# Reading a nanobody interface on a PIN domain-containing protein, one mutant at a time

The target is a PIN domain-containing protein from Candidatus Woesearchaeota archaeon; the sequence shown may be one domain of it.

Target sequence: MYFFDTYALFELIKGNRQYDKYKGYALKVCVLNIAELYWGLIKDVGMEESDKWLQKYKFEIITIDYNLILSAVKFRYEHKKQDISLTDSIGYLLAKKYGLKFLTGDKEFENFPNVEFVK

Starting nanobody, numbered sequentially along the chain shown: QVQLVESGGGLVQPGGSLRLSCVASGFTDSNAWMNWFRQAPGKEREFVAGVTGSDSTTYYADSVKGRFTVSRDDAKNTVYLQMNSLKPEDTGVYYCKRIESYGKPGLWGQGTQVTVSS

Here is the predicted structure of the unmutated complex.
């Protein structure tokens, strides 16, 4: 099972064939991934069409607790030279907490443990 | 390097039809997410219509639905915009845009002029 980072969500929606095998999995994400996806969709197709696109997909939203946020900030600080975003730090740690693989095409994660790297 | 070239624009009377083409070059066939935008003089670019990648879902701005149709020919790396029942307000430069990976800027074509006048 996979946690989909924003990169993975966008590539799946875009029709990247490297993501075809992941179309059968539940879209496990956090609310910040939804926020980033919506921002990107608004840029690409405008606000009205973006609303329709978001309603098209069923997301399984994993909640973020206080302690996870603190851990994500520490993780991000420890890796600050790699310029890892807070959203990706949260997603990576959520994946670890719930026994999911972190699905991403972001190069900064290619060699991290528990990562399914797909470009 | 991917490049996009639009063609098929021209001068047409109200009620007429045009078919625009957007040909992608510089890589093998991929089911790219492709959008059409247009820009009238003095106005900002606006979304017109598009088609997603692998499932080829089409979608349209309200102003063109029922009149315009997007299609694709993956063998030719081409996306089409069939424009029927054209109106003067459809006048503008039509651009195709390829949606890139998250975090990368999109790719635009050079545009093709469509003029609808009586």
């Amino acid at each position: 099972m996979y946690f989909f980072d924003t990169y993975a969500l966008f590539e799946l929606i875009k029709g990247n064939r490297q993501y075809d095998k992941y179309k059968g999995y539940a879209l496990k994400v956090c609310v910040l991934n939804i926020a980033e996806l919506y921002w990107g969709l608004i840029k690409d197709v405008g606000m009205e069409e973006s609303d329709k696109w978001l309603q098209k997909y069923k997301f399984e939203i994993i909640t973020i607790d206080y302690n996870l946020i603190l851990s994500a900030v520490k993780f991000r600080y420890e890796h600050k030279k790699q310029d890892i975003s807070l959203t990706d730090s949260i997603g990576y740690l959520l994946a670890k907490k719930y026994g999911l693989k972190f699905l991403t095409g972001d190069k900064e994660f290619e060699n991290f443990p528990n990562v399914e790297f797909v470009k | 390097q991917v490049q996009l070239v639009e063609s098929g624009g021209g001068l047409v009377q109200p009620g007429g039809s045009l078919r625009l083409s957007c040909v992608a070059s510089g890589f093998t066939d991929s089911n790219a997410w492709m959008n059409w935008f247009r820009q009238a003089p003095g106005k900002e670019r606006e979304f017109v219509a598009g088609v997603t990648g692998s499932d080829s879902t089409t979608y349209y701005a309200d102003s063109v639905k029922g009149r315009f149709t997007v299609s694709r020919d993956d063998a030719k790396n081409t996306v089409y915009l069939q424009m029927n029942s054209l109106k003067p307000e459809d006048t503008g430069v039509y651009y195709c845009k390829r949606i890139e990976s998250y975090g990368k800027p999109g790719l635009w074509g050079q545009g093709t002029q469509v003029t609808v006048s009586s």

Every structure here, and every change in binding, is computed by a model that judges predicted interfaces; nothing has been measured.

## W33Q and N35M

Variant W33Q, N35M, scored against the target: a predicted loss in affinity relative to the baseline, meaning the best design so far, here the starting nanobody. Both positions are in CDR1. In the baseline, the binder's Trp33 lies against the target's Ile13, Lys14 and Trp53, while the side chain of Asn35 hydrogen-bonds to the backbone of Asp44. The model cannot place this mutant reliably, so its new contacts are unknown. A likely factor is that glutamine offers much less nonpolar surface than tryptophan. The baseline stays.

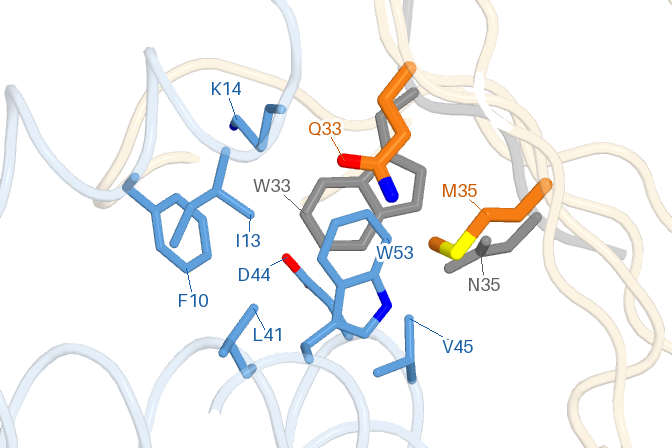
Binder substitutions W33Q and N35M near the target's Ile13, Lys14, Asp44 and Trp53, with old side chains gray, new ones orange and target residues blue. These views use one predicted model apiece and draw its polar contacts as dashes; the text counts only contacts that most of the models share.

## S101N and Y102A

Adding S101N and Y102A to the binder should make binding weaker, the model predicts. These CDR3 neighbors differ in their baseline roles: Ser101 only grazes the target's Tyr7, Glu11 and Lys14, whereas Tyr102 rests on the helical residues Thr6, Tyr7 and Phe10. No trustworthy pose emerges for the mutant. Alanine probably leaves too little side chain to cover that helical surface, though the pair cannot be separated. The baseline is unchanged.

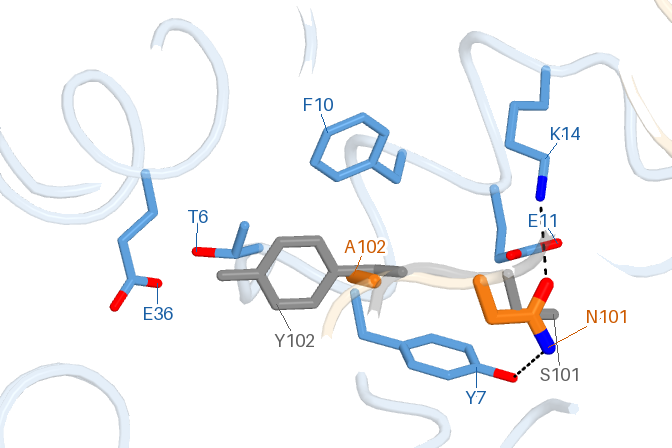
Binder substitutions S101N and Y102A beside the target's Thr6, Tyr7, Phe10 and Lys14.

## T57Y, E100W and Y102Q

Incorporating T57Y, E100W and Y102Q is predicted to reduce affinity. In the baseline, Thr57 in CDR2 has no lasting contact with the target, Glu100 in CDR3 makes only slight contact with Phe10 and Lys14, and Tyr102 covers Thr6, Tyr7 and Phe10. The model settles on no dependable arrangement for the mutant. One plausible cost is the polar glutamine, which replaces an aromatic ring against a partly nonpolar surface. Three substitutions move together, so the blame stays shared, and the baseline holds.

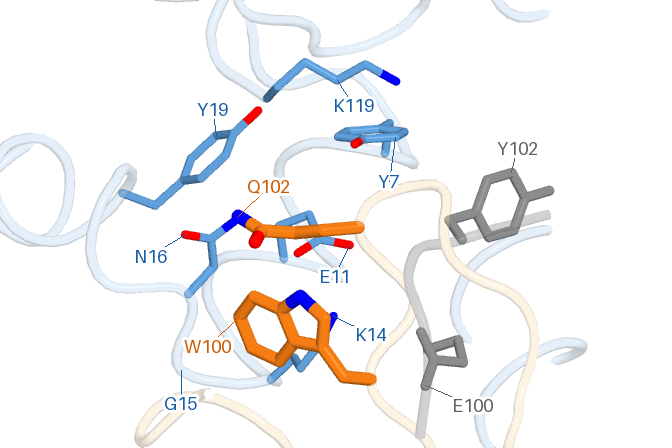
Binder substitutions E100W and Y102Q, laid onto the earlier design's pose, near the target's Tyr7, Glu11 and Lys14.

## T52N and Y102Q

Benchmarked against the baseline, the T52N, Y102Q mutant ranks lower for predicted binding. Thr52, in CDR2, sits against the target's Trp53; Tyr102 again covers Thr6, Tyr7 and Phe10. The mutant's pose is too uncertain to read. Both replacements are more polar than the residues they displace, which may suit these aromatic neighbors poorly. Y102Q now appears in two losing combinations, but never alone. The baseline carries on as it was.

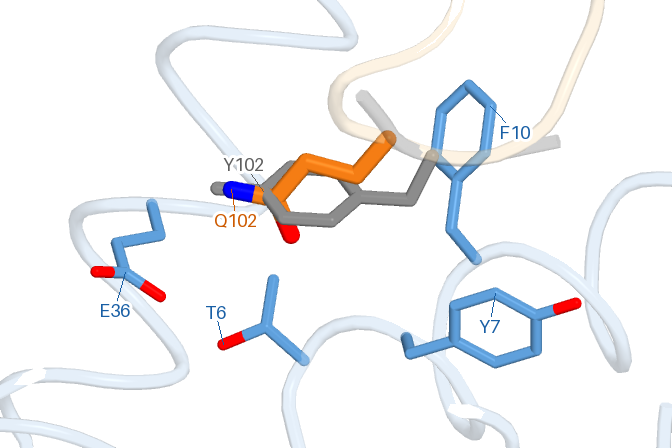
Binder substitution Y102Q facing the target's Thr6, Tyr7, Phe10 and Glu36.

## I99K and S101L

Checked in silico, I99K with S101L looks like a binder downgrade. Ile99, in CDR3, lies against the target's Asp44, and Ser101 has its slight contact with Tyr7, Glu11 and Lys14. A lysine near an aspartate sounds appealing on charge alone, yet the model finds no reliable pose in which to see such a pair. Perhaps the site favors the compact, nonpolar isoleucine over a long charged chain. The baseline remains in place.

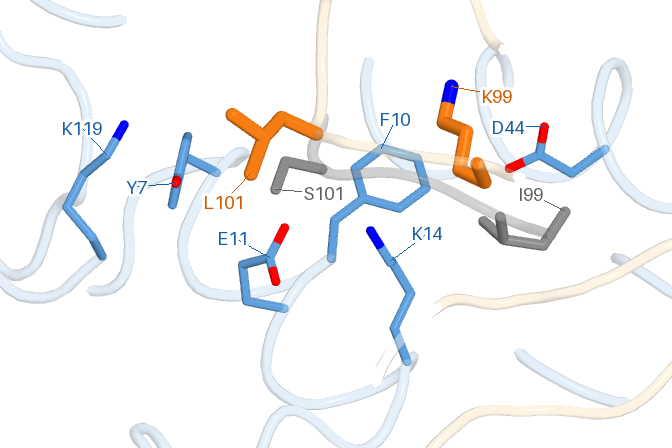
Binder substitutions I99K and S101L near the target's Phe10, Glu11, Lys14 and Asp44.

## T52S and S101R

Variant T52S, S101R, scored against the target: a predicted loss in affinity. The first substitution trims Thr52, which touches Trp53 in the baseline; the second puts a long, positive side chain where Ser101 lightly meets Tyr7, Glu11 and Lys14. The mutant has no well-defined placement. Arginine could attract Glu11, but it could also repel Lys14, and that repulsion is one possible reason for the loss. Neither substitution is kept.

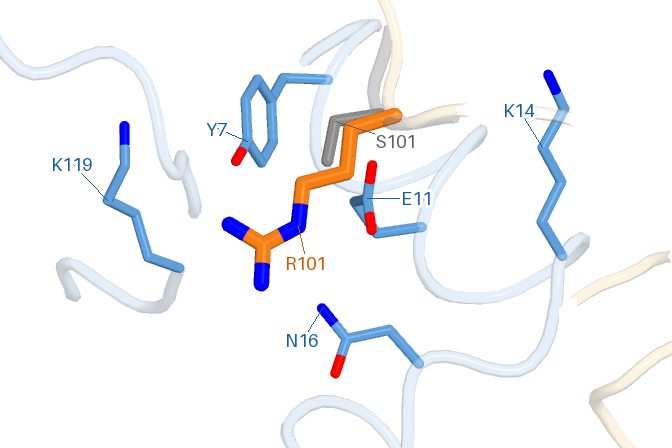
Binder substitution S101R near the target's Tyr7, Glu11, Lys14 and Asn16.

## W33V, T57Y and S101R

Adding W33V, T57Y and S101R to the binder should make binding weaker, by the model's estimate. Trp33 is the main contact residue of the three, covering Ile13, Lys14 and Trp53; Thr57 has no firm contact, and Ser101 has only a light one. Once more the pose is not dependable. Valine is nonpolar like tryptophan but far smaller, so lost coverage is a reasonable suspicion. The baseline is still the starting nanobody.

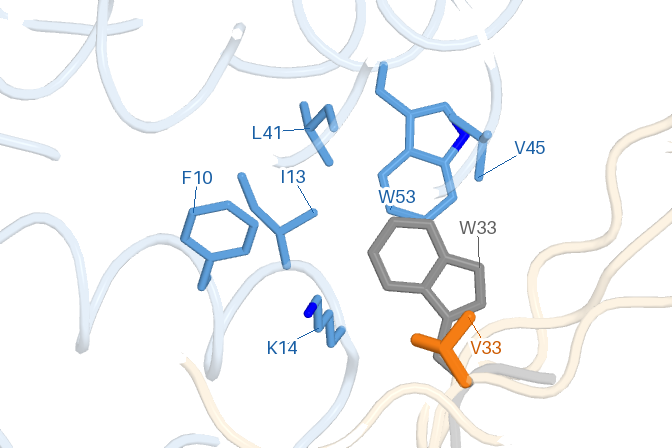
Binder substitution W33V near the target's Phe10, Ile13, Leu41 and Trp53.

## W33Y and Y102L

Incorporating W33Y and Y102L is predicted to reduce affinity. Each replacement is conservative in one sense: tyrosine keeps an aromatic ring at position 33, and leucine keeps position 102 nonpolar. Even so, the model finds no firm pose to compare with Trp33 on Ile13, Lys14 and Trp53, or Tyr102 on Thr6, Tyr7 and Phe10. Both new side chains are smaller than the old ones, which may leave gaps. The baseline is retained.

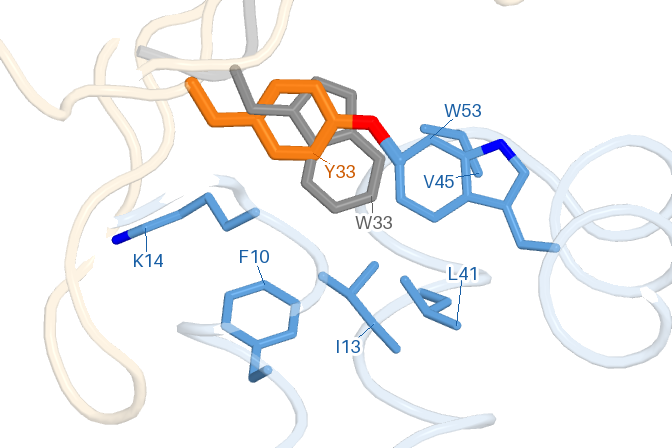
Binder substitution W33Y near the target's Phe10, Ile13, Leu41 and Trp53.

## S54D and Y59S

Benchmarked against the baseline, the S54D, Y59S mutant ranks far higher for predicted binding. Both sites are in CDR2. Ser54 touches only Gly15; Asp54 keeps that contact, adds a salt bridge with the target's Lys23, meets Arg17, and gains backbone hydrogen bonds to Gly15 and Arg17, despite lying near the negative Asp20. Tyr59 gives up its contacts with Val45 and Trp53, and Ser59 hydrogen-bonds to Glu49 instead. Asn35 loses its bond to the Asp44 backbone. The new charge pairing with Lys23 probably helps, but the two substitutions are not separated. Both are carried forward as the new baseline.

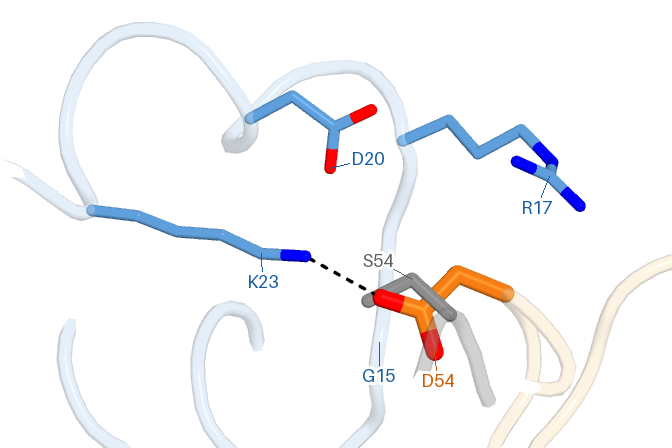
Binder substitution S54D near the target's Gly15, Arg17, Asp20 and Lys23.

## D54T and I99W

Checked in silico, D54T with I99W looks like a severe binder downgrade. Asp54 brings the salt bridge with Lys23 and the contacts with Gly15 and Arg17; Ile99 now touches Phe10, Lys14 and Asp44. The mutant cannot be placed with confidence. Threonine carries no charge to pair with Lys23, a likely part of the cost, while tryptophan is much bulkier than isoleucine. The baseline keeps Asp54 and Ile99.

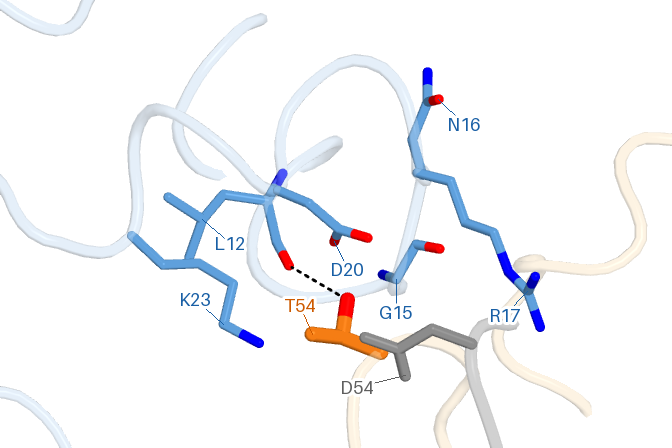
Binder substitution D54T near the target's Gly15, Arg17, Asp20 and Lys23.

## G53Y and S59F

Variant G53Y, S59F, scored against the target: a large predicted loss in affinity. Here the contacts can be read. Gly53, in CDR2, shares a backbone-to-backbone hydrogen bond with Lys14; Tyr53 loses it and lies on Gly15 and Arg17. Phe59 trades the hydrogen bond to Glu49 for contact with Val45 and Trp53. Asn35 regains its bond to the Asp44 backbone, but Asp54 loses its backbone bond with Gly15, and Trp33 and Phe37 each lose a contact. Tyrosine's bulk may be pushing the loop out of place. The baseline stands.

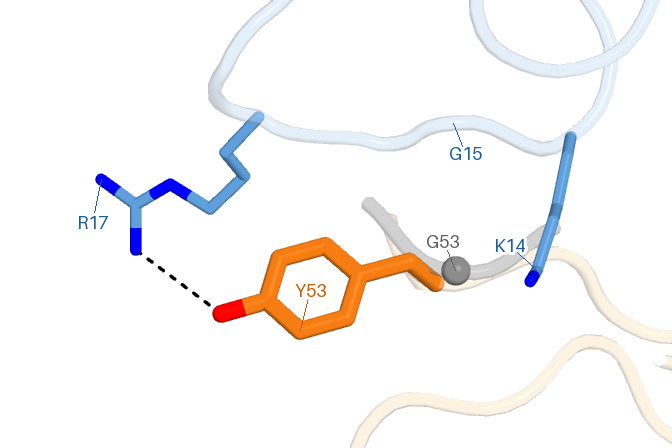
Binder substitution G53Y near the target's Lys14, Gly15 and Arg17.

## T52R and I99E

Adding T52R and I99E to the binder should make binding much weaker, the model predicts. Thr52 now touches Lys14 as well as Trp53, and Ile99 lies against Phe10, Lys14 and Asp44. No secure pose is available for the mutant. Charge offers a simple inference: arginine comes in near the positive Lys14, and glutamate near the negative Asp44. The baseline is not replaced.

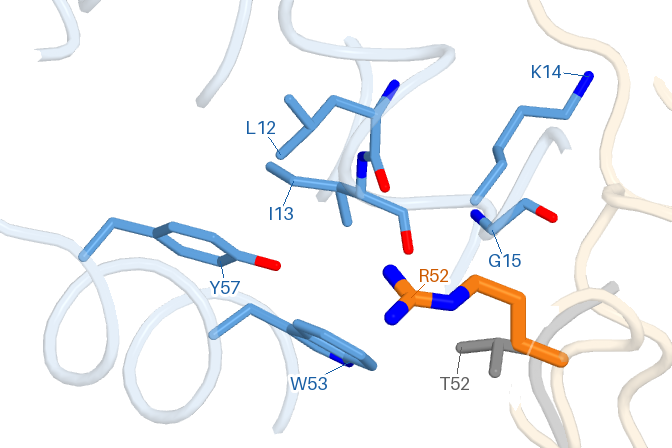
Binder substitution T52R, laid onto the earlier design's pose, near the target's Ile13, Lys14 and Trp53.

## G53A and D55G

Incorporating G53A and D55G is predicted to boost affinity. Ala53 preserves the backbone hydrogen bond with Lys14 and adds contact with that residue through its small side chain. Position 55, also in CDR2, has no firm contact before or after. Elsewhere, Lys97 loses its salt bridge with Asp44, and Tyr102 loses contact with Glu36. The extra touch on Lys14 may contribute, but the contacts do not fully explain the gain. Both substitutions join the baseline.

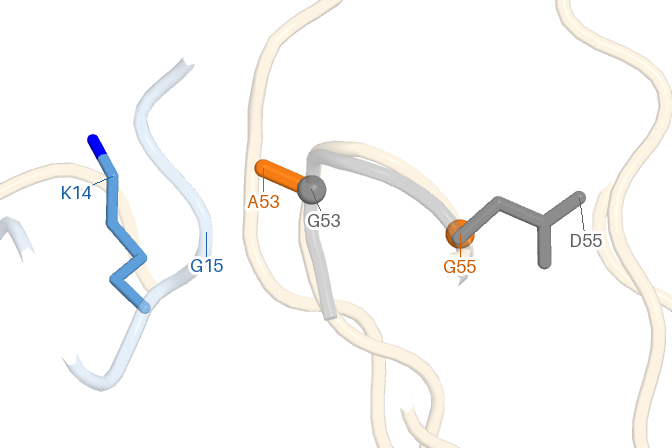
Binder substitutions G53A and D55G near the target's Lys14 and Gly15.

## K97W and Y102H

Benchmarked against the baseline, the K97W, Y102H mutant ranks far lower for predicted binding. In CDR3, the Lys97 side chain hydrogen-bonds to the backbone of Lys43 and Asp44, and Tyr102 sits on Thr6 and Phe10. The model gives no usable pose for the replacements. Tryptophan, bulky and uncharged, is a poor stand-in for lysine's polar role, though histidine may share the blame. The baseline continues unchanged.

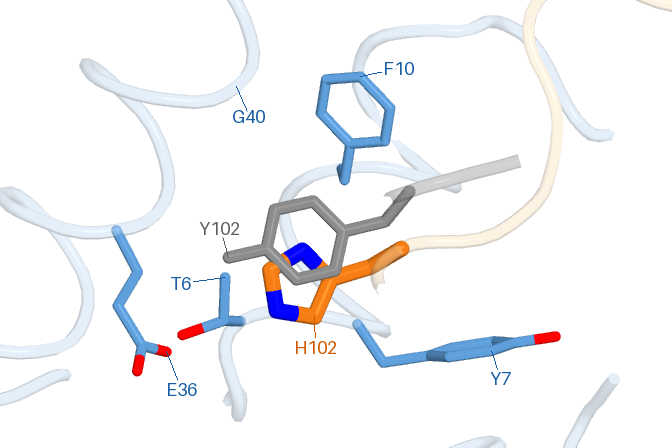
Binder substitution Y102H near the target's Thr6, Tyr7, Phe10 and Glu36.

## A53L and S59L

Checked in silico, A53L with S59L looks like a severe binder downgrade. Ala53 combines its backbone bond to Lys14 with a small side-chain contact, and Ser59 hydrogen-bonds to Glu49. The mutant's pose is unreliable. Leucine cannot make a side-chain hydrogen bond to Glu49, which may explain part of the drop; its larger size at position 53 may matter too. The baseline keeps Ala53 and Ser59.

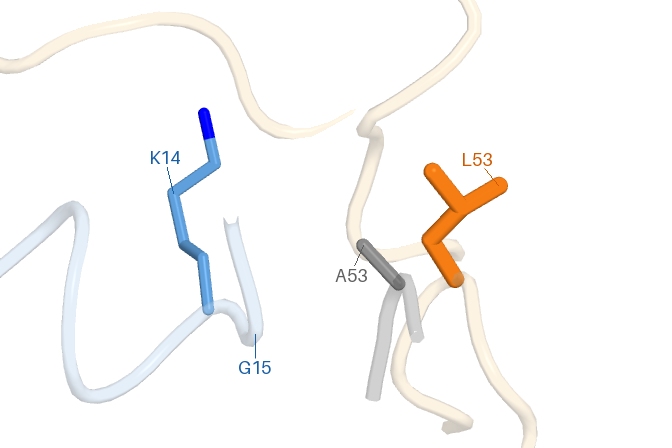
Binder substitution A53L near the target's Lys14 and Gly15.

## S30N, Y102M and G103Q

Variant S30N, Y102M, G103Q, scored against the target: a predicted gain in affinity. Position 30, in CDR1, lacks a firm contact either way. In CDR3, Met102 keeps Tyr102's contacts with Thr6 and Phe10, while Gln103 reaches Tyr7, which Gly103 does not. That added contact may help, but the three substitutions are not tested apart. All three enter the baseline.

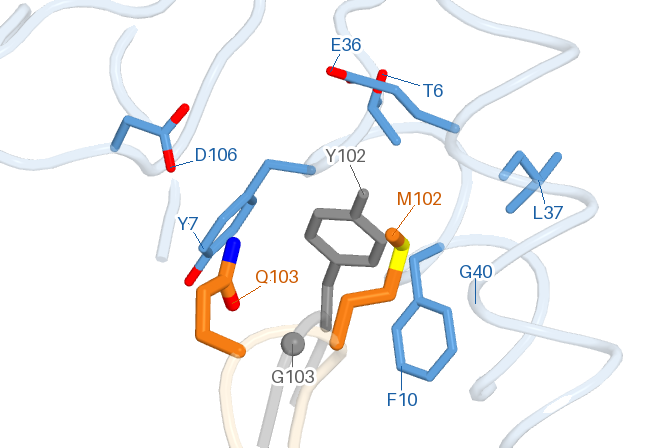
Binder substitutions Y102M and G103Q near the target's Thr6, Tyr7, Phe10 and Glu36.

## A53S and E100G

Adding A53S and E100G to the binder should make binding weaker, the model predicts. Ser53 retains the backbone bond with Lys14, and its side chain adds hydrogen bonds to the backbone of Lys14, Gly15 and Asn16. Gly100 retains the backbone hydrogen bond that Glu100 makes to Lys14. Asn31 gains contact with Asn16, while Trp33 loses Ile13. With more hydrogen bonds but a lower rank, the contacts do not clearly account for the result. The baseline stays.

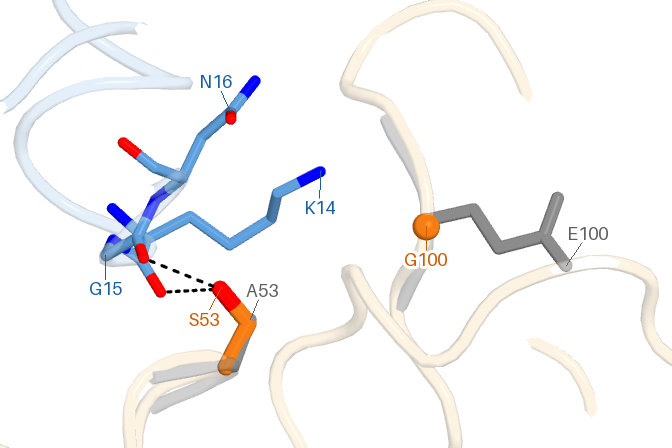
Binder substitutions A53S and E100G near the target's Lys14, Gly15 and Asn16.

## D54L and T57V

Incorporating D54L and T57V is predicted to reduce affinity. Leu54 still touches Arg17 but loses the salt bridge with Lys23 and the backbone hydrogen bonds to Gly15 and Arg17. Val57 keeps Thr57's contact with Trp53, and Ala53 loses its side-chain contact with Lys14. The missing negative charge at position 54 is the likeliest cost, although T57V is not excluded. The baseline retains Asp54 and Thr57.

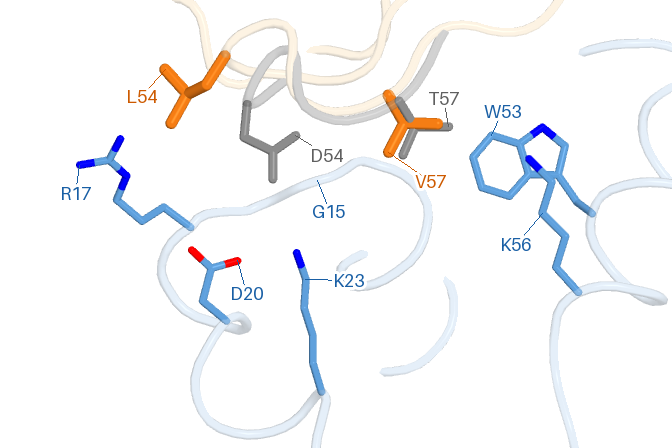
Binder substitutions D54L and T57V near the target's Arg17, Lys23 and Trp53.

## A53G and D54S

Benchmarked against the baseline, the A53G, D54S mutant ranks lower for predicted binding. Gly53 keeps the backbone bond with Lys14 but not the side-chain contact. Ser54 keeps its backbone bond and contact with Gly15 but loses Arg17 and the salt bridge with Lys23. Asn31 also loses its backbone bond to Lys14. Serine is polar but uncharged, so it cannot replace aspartate's pairing with Lys23, a probable factor here. Neither substitution is adopted.

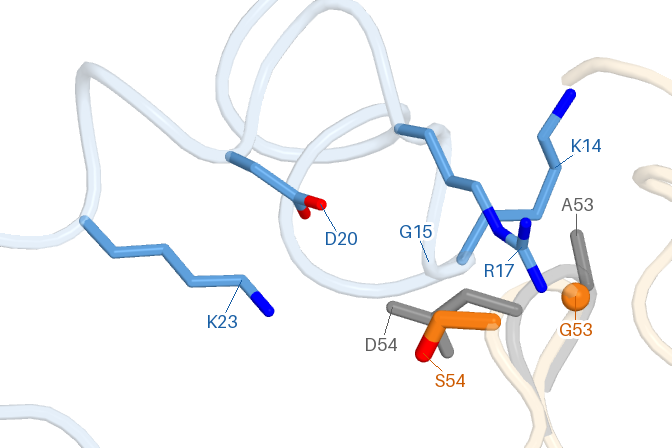
Binder substitutions A53G and D54S near the target's Lys14, Gly15, Arg17 and Lys23.

## The design that stands at the end

The overall best is the S30N, Y102M, G103Q mutant, which also carries S54D, Y59S, G53A and D55G. It is predicted to bind far better than the starting nanobody.

Final nanobody sequence: QVQLVESGGGLVQPGGSLRLSCVASGFTDNNAWMNWFRQAPGKEREFVAGVTADGSTTSYADSVKGRFTVSRDDAKNTVYLQMNSLKPEDTGVYYCKRIESMQKPGLWGQGTQVTVSS

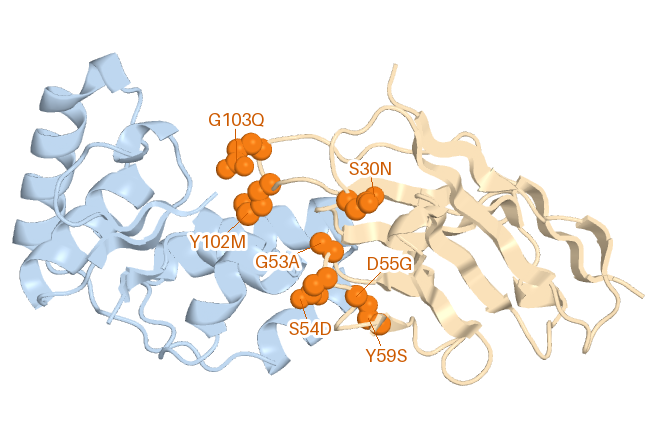
The whole final complex, with the target pale blue, the binder pale orange, and side chains that differ from the start shown as orange spheres.

## What this target wants from a binder

The predictions favor a broad nonpolar center with polar and charged contacts around it. At position 33, tryptophan covers Phe10, Ile13, Leu41, Val45 and Trp53; glutamine, valine and tyrosine all appear in losing mutants, so a large aromatic side chain is the safer choice. Position 99 seems to suit isoleucine, since lysine, tryptophan and glutamate all accompany losses. At position 102, tyrosine and methionine both serve against Thr6 and Phe10, whereas alanine, glutamine, leucine and histidine appear only in losing combinations.

In CDR2, position 54 has the most consistent support: aspartate arrives with a large gain, and threonine, leucine and serine each coincide with a loss. Its negative charge suits Lys23. Position 53 favors something small, with alanine ahead of the bulky tyrosine and leucine; serine and glycine also lose, but with partners. At position 59, serine's hydrogen bond to Glu49 looks preferable to phenylalanine or leucine. Threonine at 52, against Lys14 and Trp53, and lysine at 97, bonded to the backbone of Lys43 and Asp44, are also best left alone on present evidence.

What to avoid, then, is shrinking Trp33, removing the negative charge at 54, crowding position 53, or placing positive charge beside Lys14. Because every mutant combines substitutions, these are leanings rather than isolated effects, and a new hydrogen bond alone does not guarantee a better predicted binder.